Side-chain swaps in a minibinder against a Mu transposase domain-containing protein

The starting design was a 64-residue minibinder that laid two helices against a largely helical surface of a Mu transposase domain-containing protein from Bacillaceae. All structures and binding outcomes here were computed from models, not measured.

Target sequence: MNKTSLITVETNQYSVPCSYVGQAVWAKIFVDRVIVVAQNQVIAEHPRSYERNQMITHLDHYLEAFIKKPRAIRDAHAFQSSDIPDVFRRFHRKMREQEGAAGDRKFIRLLLFIGKSVWKH

Starting binder: SSEEKREVFELLKEMVEKVAKEDKELAMEFARRVLSKLFGNFESFRFVFRINGEDDNGELYMFV

Co-folded model of the target and the binder:
């Protein structure tokens, strides 16, 4: 269900915001990027991968789902990927160790406030 | 909005102060990255975090 908020282009999978699961979306495939559109609105943009069997995700596509099940962030591909600075994973680990699921929730709430721009640096 | 920034700062402060009890450098690096993103090129700010560790206590001053 929420783990299937992915579209497939050739052998690679690209994430879409989890709120769009079950809705029709349109994928525009360019040389250098994959853009996903729903109802005339761009809802996701990813760099296009020419490797095989890759999963390309944006963490902010899953944050609303993680609020409902905070422990899911621990092993989520979108959080474990190399696109997230390691300091964020290390900090989350300390929060989890200190507070368990409550620590997960606080961390996810912070990410929701600051948005996706944090991991682009 | 300034209200959202205040809420984010209070949450960040709570989290950083807890982590700093065990790993001060990790807490400082995380805080710097988040604050720099939120307030970078906005204006200079001084942020104060209280660090109450097992071996030391102090205040962390952070400028962005």
């Amino acid at each position: 269900m929420n783990k299937t908020s992915l579209i497939t282009v050739e052998t690679n999978q690209y994430s879409v915001p989890c709120s769009y699961v079950g809705q029709a979306v349109w994928a525009k495939i360019f040389v250098d990027r994959v853009i996903v559109v729903a109802q005339n609105q761009v809802i996701a943009e990813h760099p296009r991968s020419y490797e095989r069997n890759q999963m390309i995700t944006h963490l902010d596509h899953y944050l609303e789902a993680f609020i409902k099940k905070p422990r899911a962030i621990r092993d989520a591909h979108a959080f474990q990927s190399s696109d997230i600075p390691d300091v964020f994973r290390r900090f989350h680990r300390k929060m989890r160790e200190q507070e368990g699921a409550a620590g997960d929730r606080k961390f996810i709430r912070l990410l929701l406030f600051i948005g996706k721009s944090v991991w682009k640096h | 909005s300034s209200e959202e920034k205040r809420e984010v700062f209070e949450l960040l402060k709570e989290m950083v102060e807890k982590v700093a009890k065990e790993d001060k450098e990790l807490a400082m690096e995380f805080a710097r990255r988040v604050l720099s993103k939120l307030f970078g090129n906005f204006e200079s700010f001084r942020f104060v975090f209280r660090i109450n560790g097992e071996d030391d206590n102090g205040e962390l001053y952070m400028f962005v």

Binder Leu11, Met15 and Val19 on helix 1, and Leu26, Phe30 and Val34 on helix 2, covered a nonpolar patch that included target Phe88, Phe91, Met95, Phe107 and Leu110. Binder Glu14, Lys18 and Glu22 formed salt bridges with target Lys106, Glu99 and Lys94, respectively. Throughout, residues numbered above 64 belong to the target, and all swaps were in the binder.

Step 1. L12N and A27D replaced residues that only grazed target Leu110 and Phe91, respectively. The variant's predicted interaction lost much strength against the starting design, which remained the running best. No reliable binding arrangement emerged. Polar groups may have been costly to bury beside these nonpolar residues.

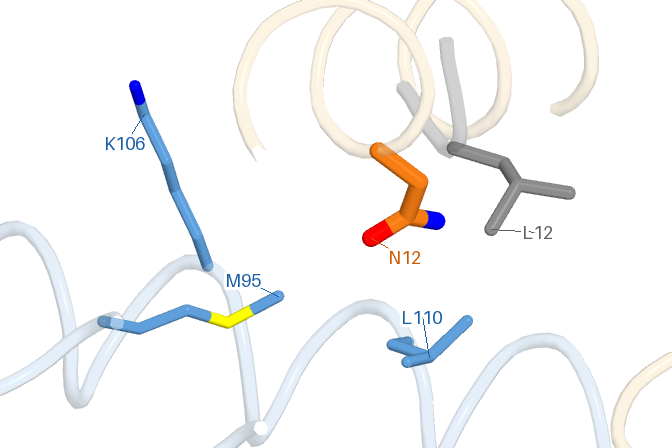
The L12N site with target Met95, Lys106 and Leu110; close-ups show old side chains in gray, new ones in orange and target residues in blue. Dashes in these pictures mark polar contacts in a single prediction; the text counts only contacts that most of the models share.

Step 2. K5R, K18A and K37M altered three lysines. Lys5 had no consistent contact, Lys18 bonded to target Gln98 and Glu99, and Lys37 touched Val118 and hydrogen-bonded to the Ser117 backbone. The swaps likely made a far looser binder and were dropped. The model could not place the variant with confidence, leaving the cause unresolved.

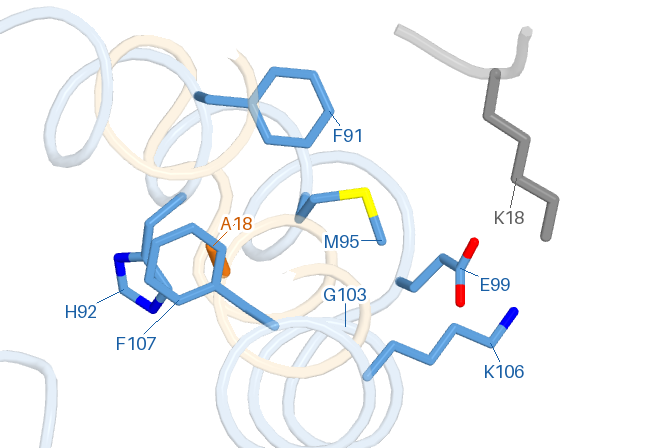
K18A, with the variant overlaid on the earlier pose, near target Met95, Glu99 and Lys106.

Step 3. E22K reversed the charge paired with target Lys94, and F30S replaced a ring lying against Phe88, Phe91, Phe107 and Leu110. Predicted binding fell steeply, and neither swap was kept. No dependable pose was found. Serine probably left a central cavity, while lysine may have repelled Lys94.

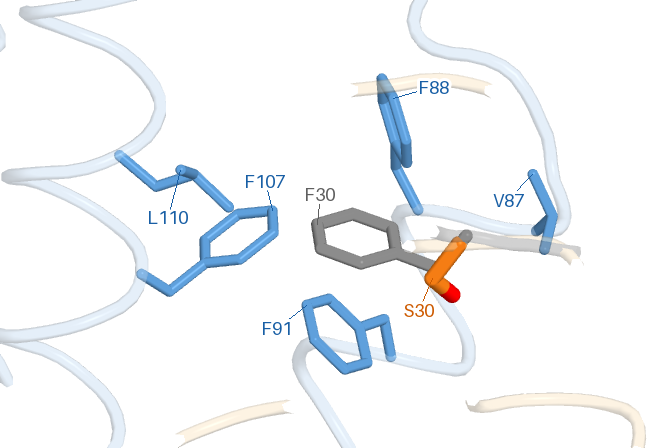
F30S with target Phe88, Phe91, Phe107 and Leu110.

Step 4. R33I changed an arginine resting on target Val87 and Phe88, and F45L a loop residue without lasting contact. With both in the sequence, predicted affinity was higher, and the variant became the running best. Ile33 touched Phe88, while Leu45 stayed off the interface. An uncharged side chain plausibly suited this nonpolar spot, though the swaps were not separated.

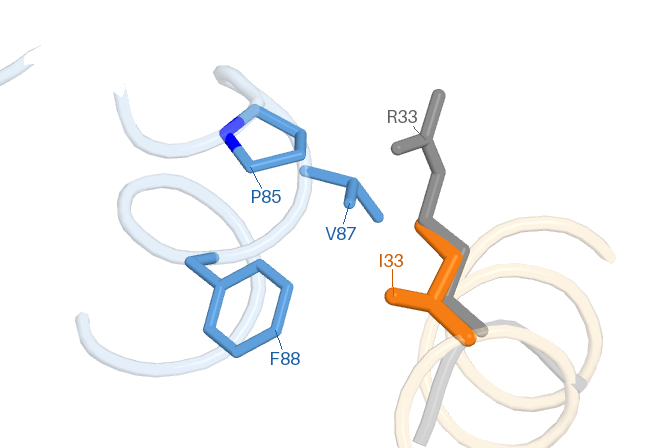
R33I with target Pro85, Val87 and Phe88.

Step 5. L11Y replaced a leucine against target Lys106 and Arg109, and K37E a lysine against Val118. There was reason to expect weaker binding, so the running best stood. Tyr11 hydrogen-bonded to Arg109 and reached Phe113, and Glu37 hydrogen-bonded to Ser117. However, binder Met15 lost Phe107 and Val16 lost Phe91, suggesting that the new bonds did not repay disturbed packing.

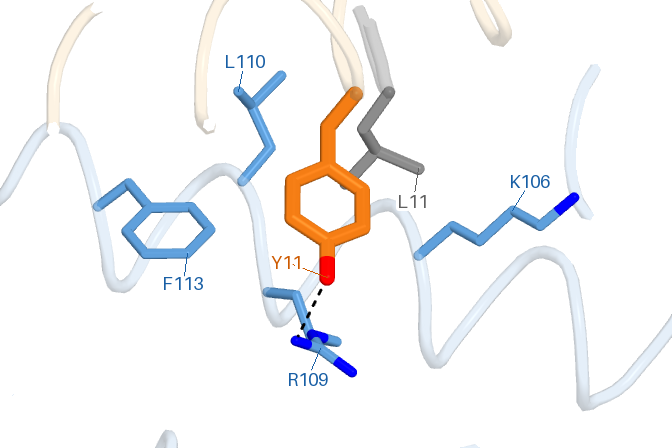
L11Y with target Lys106, Arg109, Leu110 and Phe113.

Step 6. V34A shortened a side chain touching target Phe88 and Leu110, and F63E changed a loop residue with no regular contact. The modelled interaction gained strength, and both swaps were carried forward. Ala34 only brushed its neighbours, but binder Lys37 moved from Val118 onto Phe88 and Ile114. Alanine may have let helix 2 settle better, although Glu63 could have contributed from outside the interface.

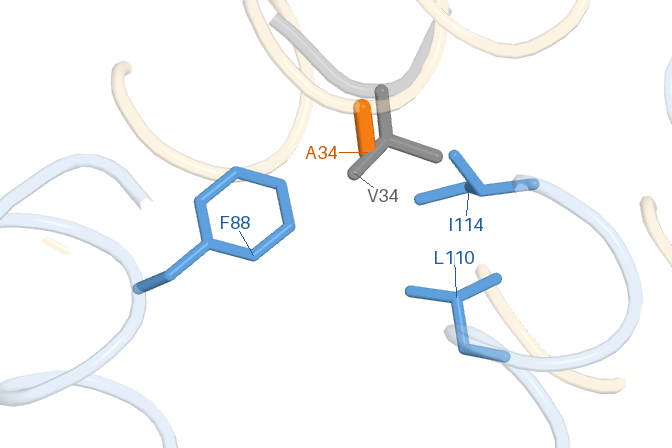
V34A with target Phe88, Leu110 and Ile114.

Step 7. L11M, V19L and L38Q were made together. Leu11 lay against target Lys106, Arg109, Leu110 and Phe113, Val19 against Phe91, Lys94 and Met95, and Leu38 against Phe113 and Ile114. The swaps likely loosened binding greatly and were discarded. The variant's position was uncertain. Reshaping two helix 1 contacts while making a third site polar probably spoiled the fit.

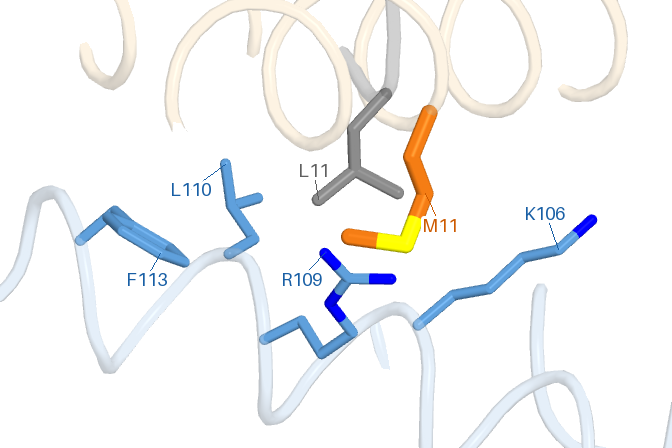
L11M with target Lys106, Arg109, Leu110 and Phe113.

Step 8. L26A trimmed a leucine on target Arg90 and Phe91, E29Y replaced a glutamate on Val87, and F42L altered a noncontacting loop residue. Predicted binding went down sharply, leaving the running best unchanged. Tyr29 still met Val87, but Ala26 hardly reached the target, and binder Glu22 lost its hydrogen bond to Gln98. A new salt bridge from binder Asp23 to Arg90 apparently could not offset the reduced cover over Phe91.

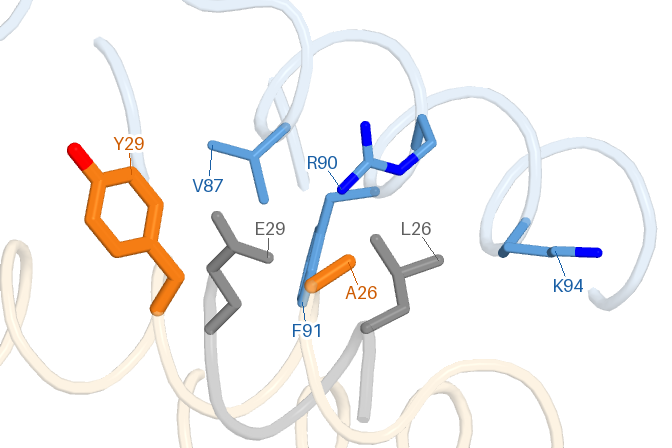
L26A and E29Y with target Val87, Arg90, Phe91 and Lys94.

Step 9. E7W replaced a glutamate paired with target Arg109, L11V shortened the leucine beside it, and K37I changed a lysine spanning Pro85, Phe88 and Ile114. Computed affinity was much lower, and the variant was set aside. Trp7 and Val11 made no stable contact, and Ile37 retained only Ile114. Both helices seemed to lose part of their hold.

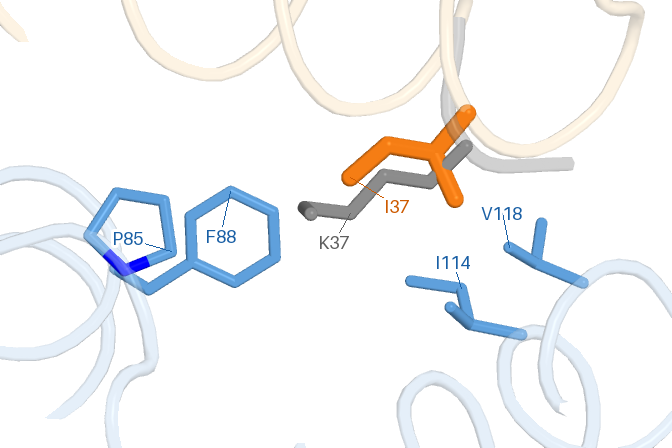
K37I with target Pro85, Phe88, Ile114 and Val118.

Step 10. K18A removed a side chain touching target Gln98 and salt-bridged to Glu99, while F42I and Y61E changed loop residues lacking steady contacts. Stronger binding was expected, and the variant became the running best. Ala18 kept the backbone hydrogen bond to Gln98, and the loop residues stayed clear. The contacts did not explain the gain, but the salt bridge appeared dispensable, so K18A alone probably did not account for step 2.

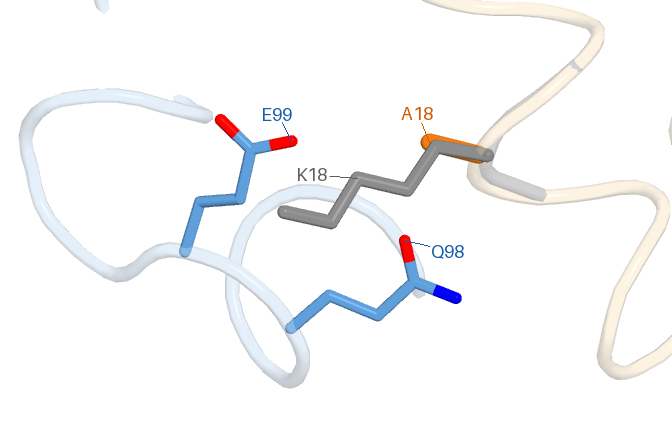
K18A with target Gln98 and Glu99.

Step 11. E29M, A34E and L38F changed helix 2 where it met target Val87, skimmed Phe88 and Leu110, and covered Phe113 and Ile114, respectively. The predicted interaction weakened greatly, and the swaps were dropped. No credible pose resulted. Glu34 may have forced charge into a tight nonpolar space, and Phe38 may have added crowding.

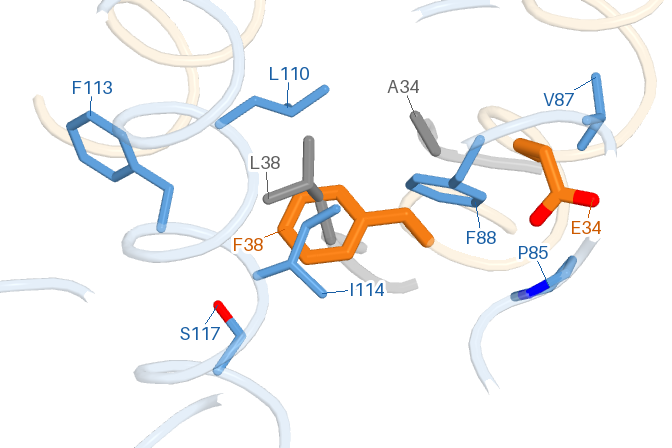
L38F and A34E with target Phe88, Leu110, Phe113 and Ile114.

Step 12. L11F enlarged the leucine between target Lys106, Arg109, Leu110 and Phe113, and E14K reversed the charge paired with Lys106. The pair likely made a much looser binder than the running best, which was retained. The pose shifted, Phe11 missed Phe113, Lys14 found no partner, and binder Glu7 lost Arg109. Ring bulk and charge repulsion may both have displaced helix 1.

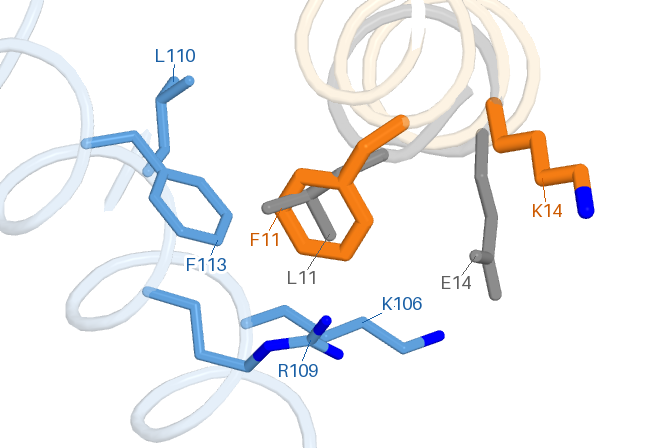
L11F and E14K with target Lys106, Arg109, Leu110 and Phe113.

Step 13. E22K replaced the partner of target Lys94 and Gln98, A27L enlarged a residue just reaching Phe91, and F30Y added a hydroxyl to the ring amid Phe88, Phe91, Phe107 and Leu110. Modelled binding dropped heavily, and nothing was carried forward. The binder could not be reliably positioned. Crowding or a buried hydroxyl was plausible, but E22K, shared with step 3, could have explained both losses.

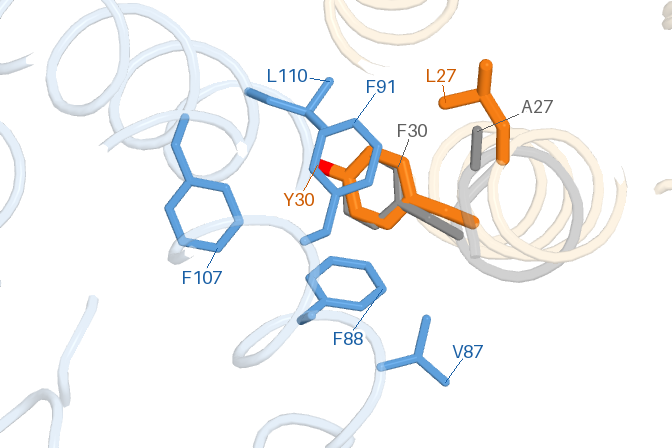
F30Y and A27L, with the variant overlaid on the earlier pose, near target Phe88, Phe91, Phe107 and Leu110.

Step 14. V8Y enlarged a valine on target Phe113, and V19S made the valine against Phe91, Lys94 and Met95 smaller and polar. With these swaps, predicted affinity was far lower, so the running best held. Tyr8 additionally reached Leu110 and Ile114, but Ser19 kept only Phe91, binder Glu7 lost Arg109, and Phe30 lost Phe107. Extra bulk at one end of helix 1 apparently could not replace close packing at the other.

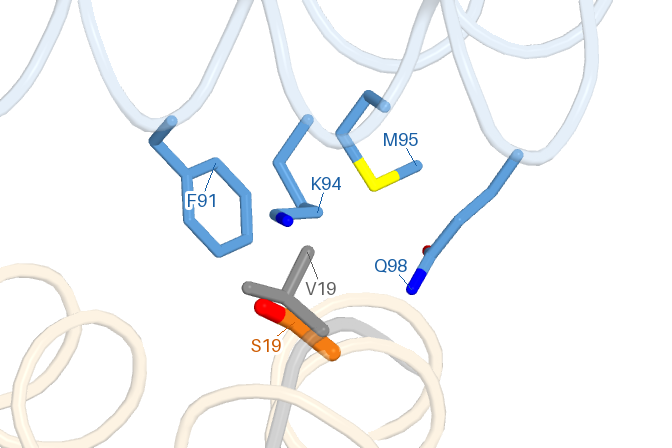
V19S with target Phe91, Lys94, Met95 and Gln98.

Step 15. I33R and L45F restored the starting residues in place of an isoleucine on target Val87 and Phe88 and a noncontacting loop leucine. Much weaker binding was expected, and the reversal was not kept. It gave no trustworthy pose. This supported step 4, again without separating the two positions.

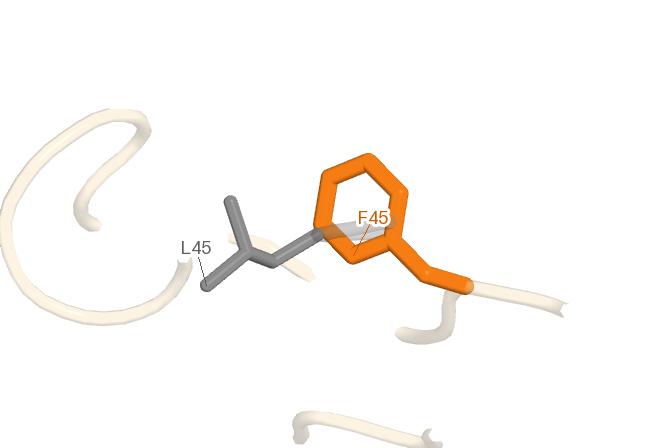
L45F, with the variant overlaid on the earlier pose and no target residue near enough to draw.

Step 16. A34K lengthened the alanine close to target Phe88 and Leu110, and K37R replaced the lysine along Pro85, Phe88 and Ile114. The computed interaction lost considerable strength, and both swaps were discarded. Neither new residue held a contact, and binder Glu7 and Leu11 both left Phe113. As in step 11, a long charged residue at position 34 may have kept helix 2 from seating.

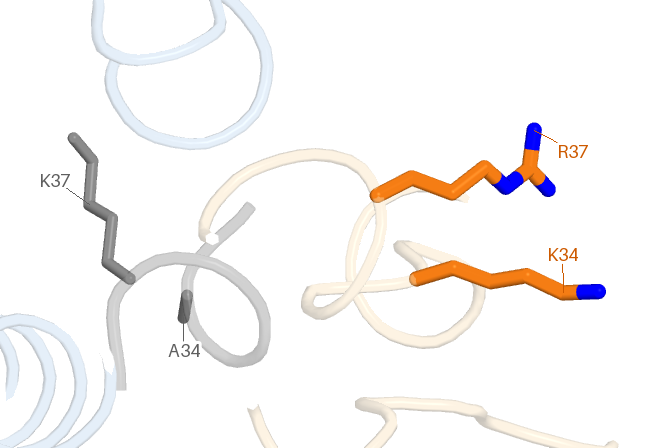
K37R and A34K, with the old binder overlaid on the new pose and no target residue near enough to draw.

Step 17. L11F and M15F introduced rings where leucine met target Lys106, Arg109, Leu110 and Phe113, and methionine met Phe91, Met95, Lys106, Phe107 and Leu110. They likely made binding far looser and were not retained. Phe11 lost Lys106, Phe15 lost Phe107, and binder Glu7 again parted from Arg109. Rigid rings probably fitted less closely than the aliphatic chains.

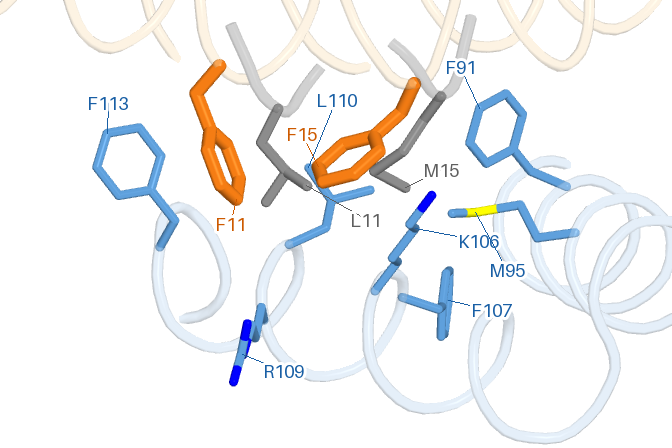
M15F and L11F with target Phe91, Met95, Phe107, Leu110 and Phe113.

The best design overall came from step 10 and carried K18A, R33I, V34A, F42I, F45L, Y61E and F63E. Its interface was modelled with confidence, and its predicted binding was far stronger than that of the starting design.

Final binder: SSEEKREVFELLKEMVEAVAKEDKELAMEFARIALSKLFGNIESLRFVFRINGEDDNGELEMEV

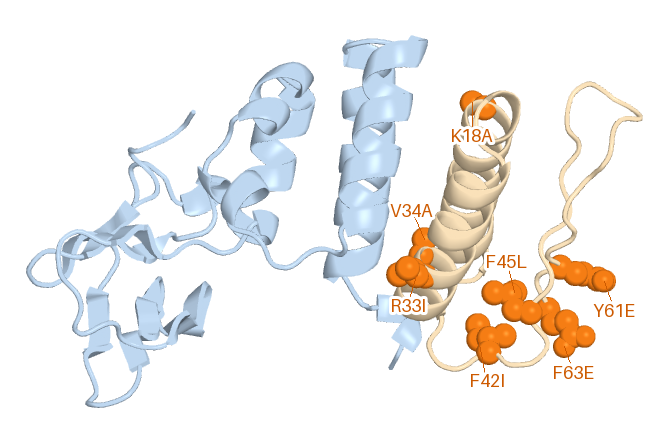
The final complex, with the target in pale blue, the binder in pale orange and side chains differing from the start as orange spheres.

Since swaps always came in groups, preferences at individual positions remained inferences. The predictions favored a closely fitted nonpolar core, with binder Leu11 against target Leu110 and Phe113, flexible Met15 reaching Phe107, Val19 and Leu26 over Phe91, and Phe30 in the central aromatic cluster. Along helix 2, they favored nonpolar Ile33, small Ala34 and the long chain of Lys37 around target Phe88, with Leu38 on Phe113 and Ile114. At the rim, they favored binder Glu7, Glu14 and Glu22 opposite target Arg109, Lys106 and Lys94, while alanine sufficed at position 18. They argued against aromatic rings at binder positions 11 and 15, shorter side chains at 11, 19, 26 and 30, long charged residues at 34, and positive charge at 14 or 22.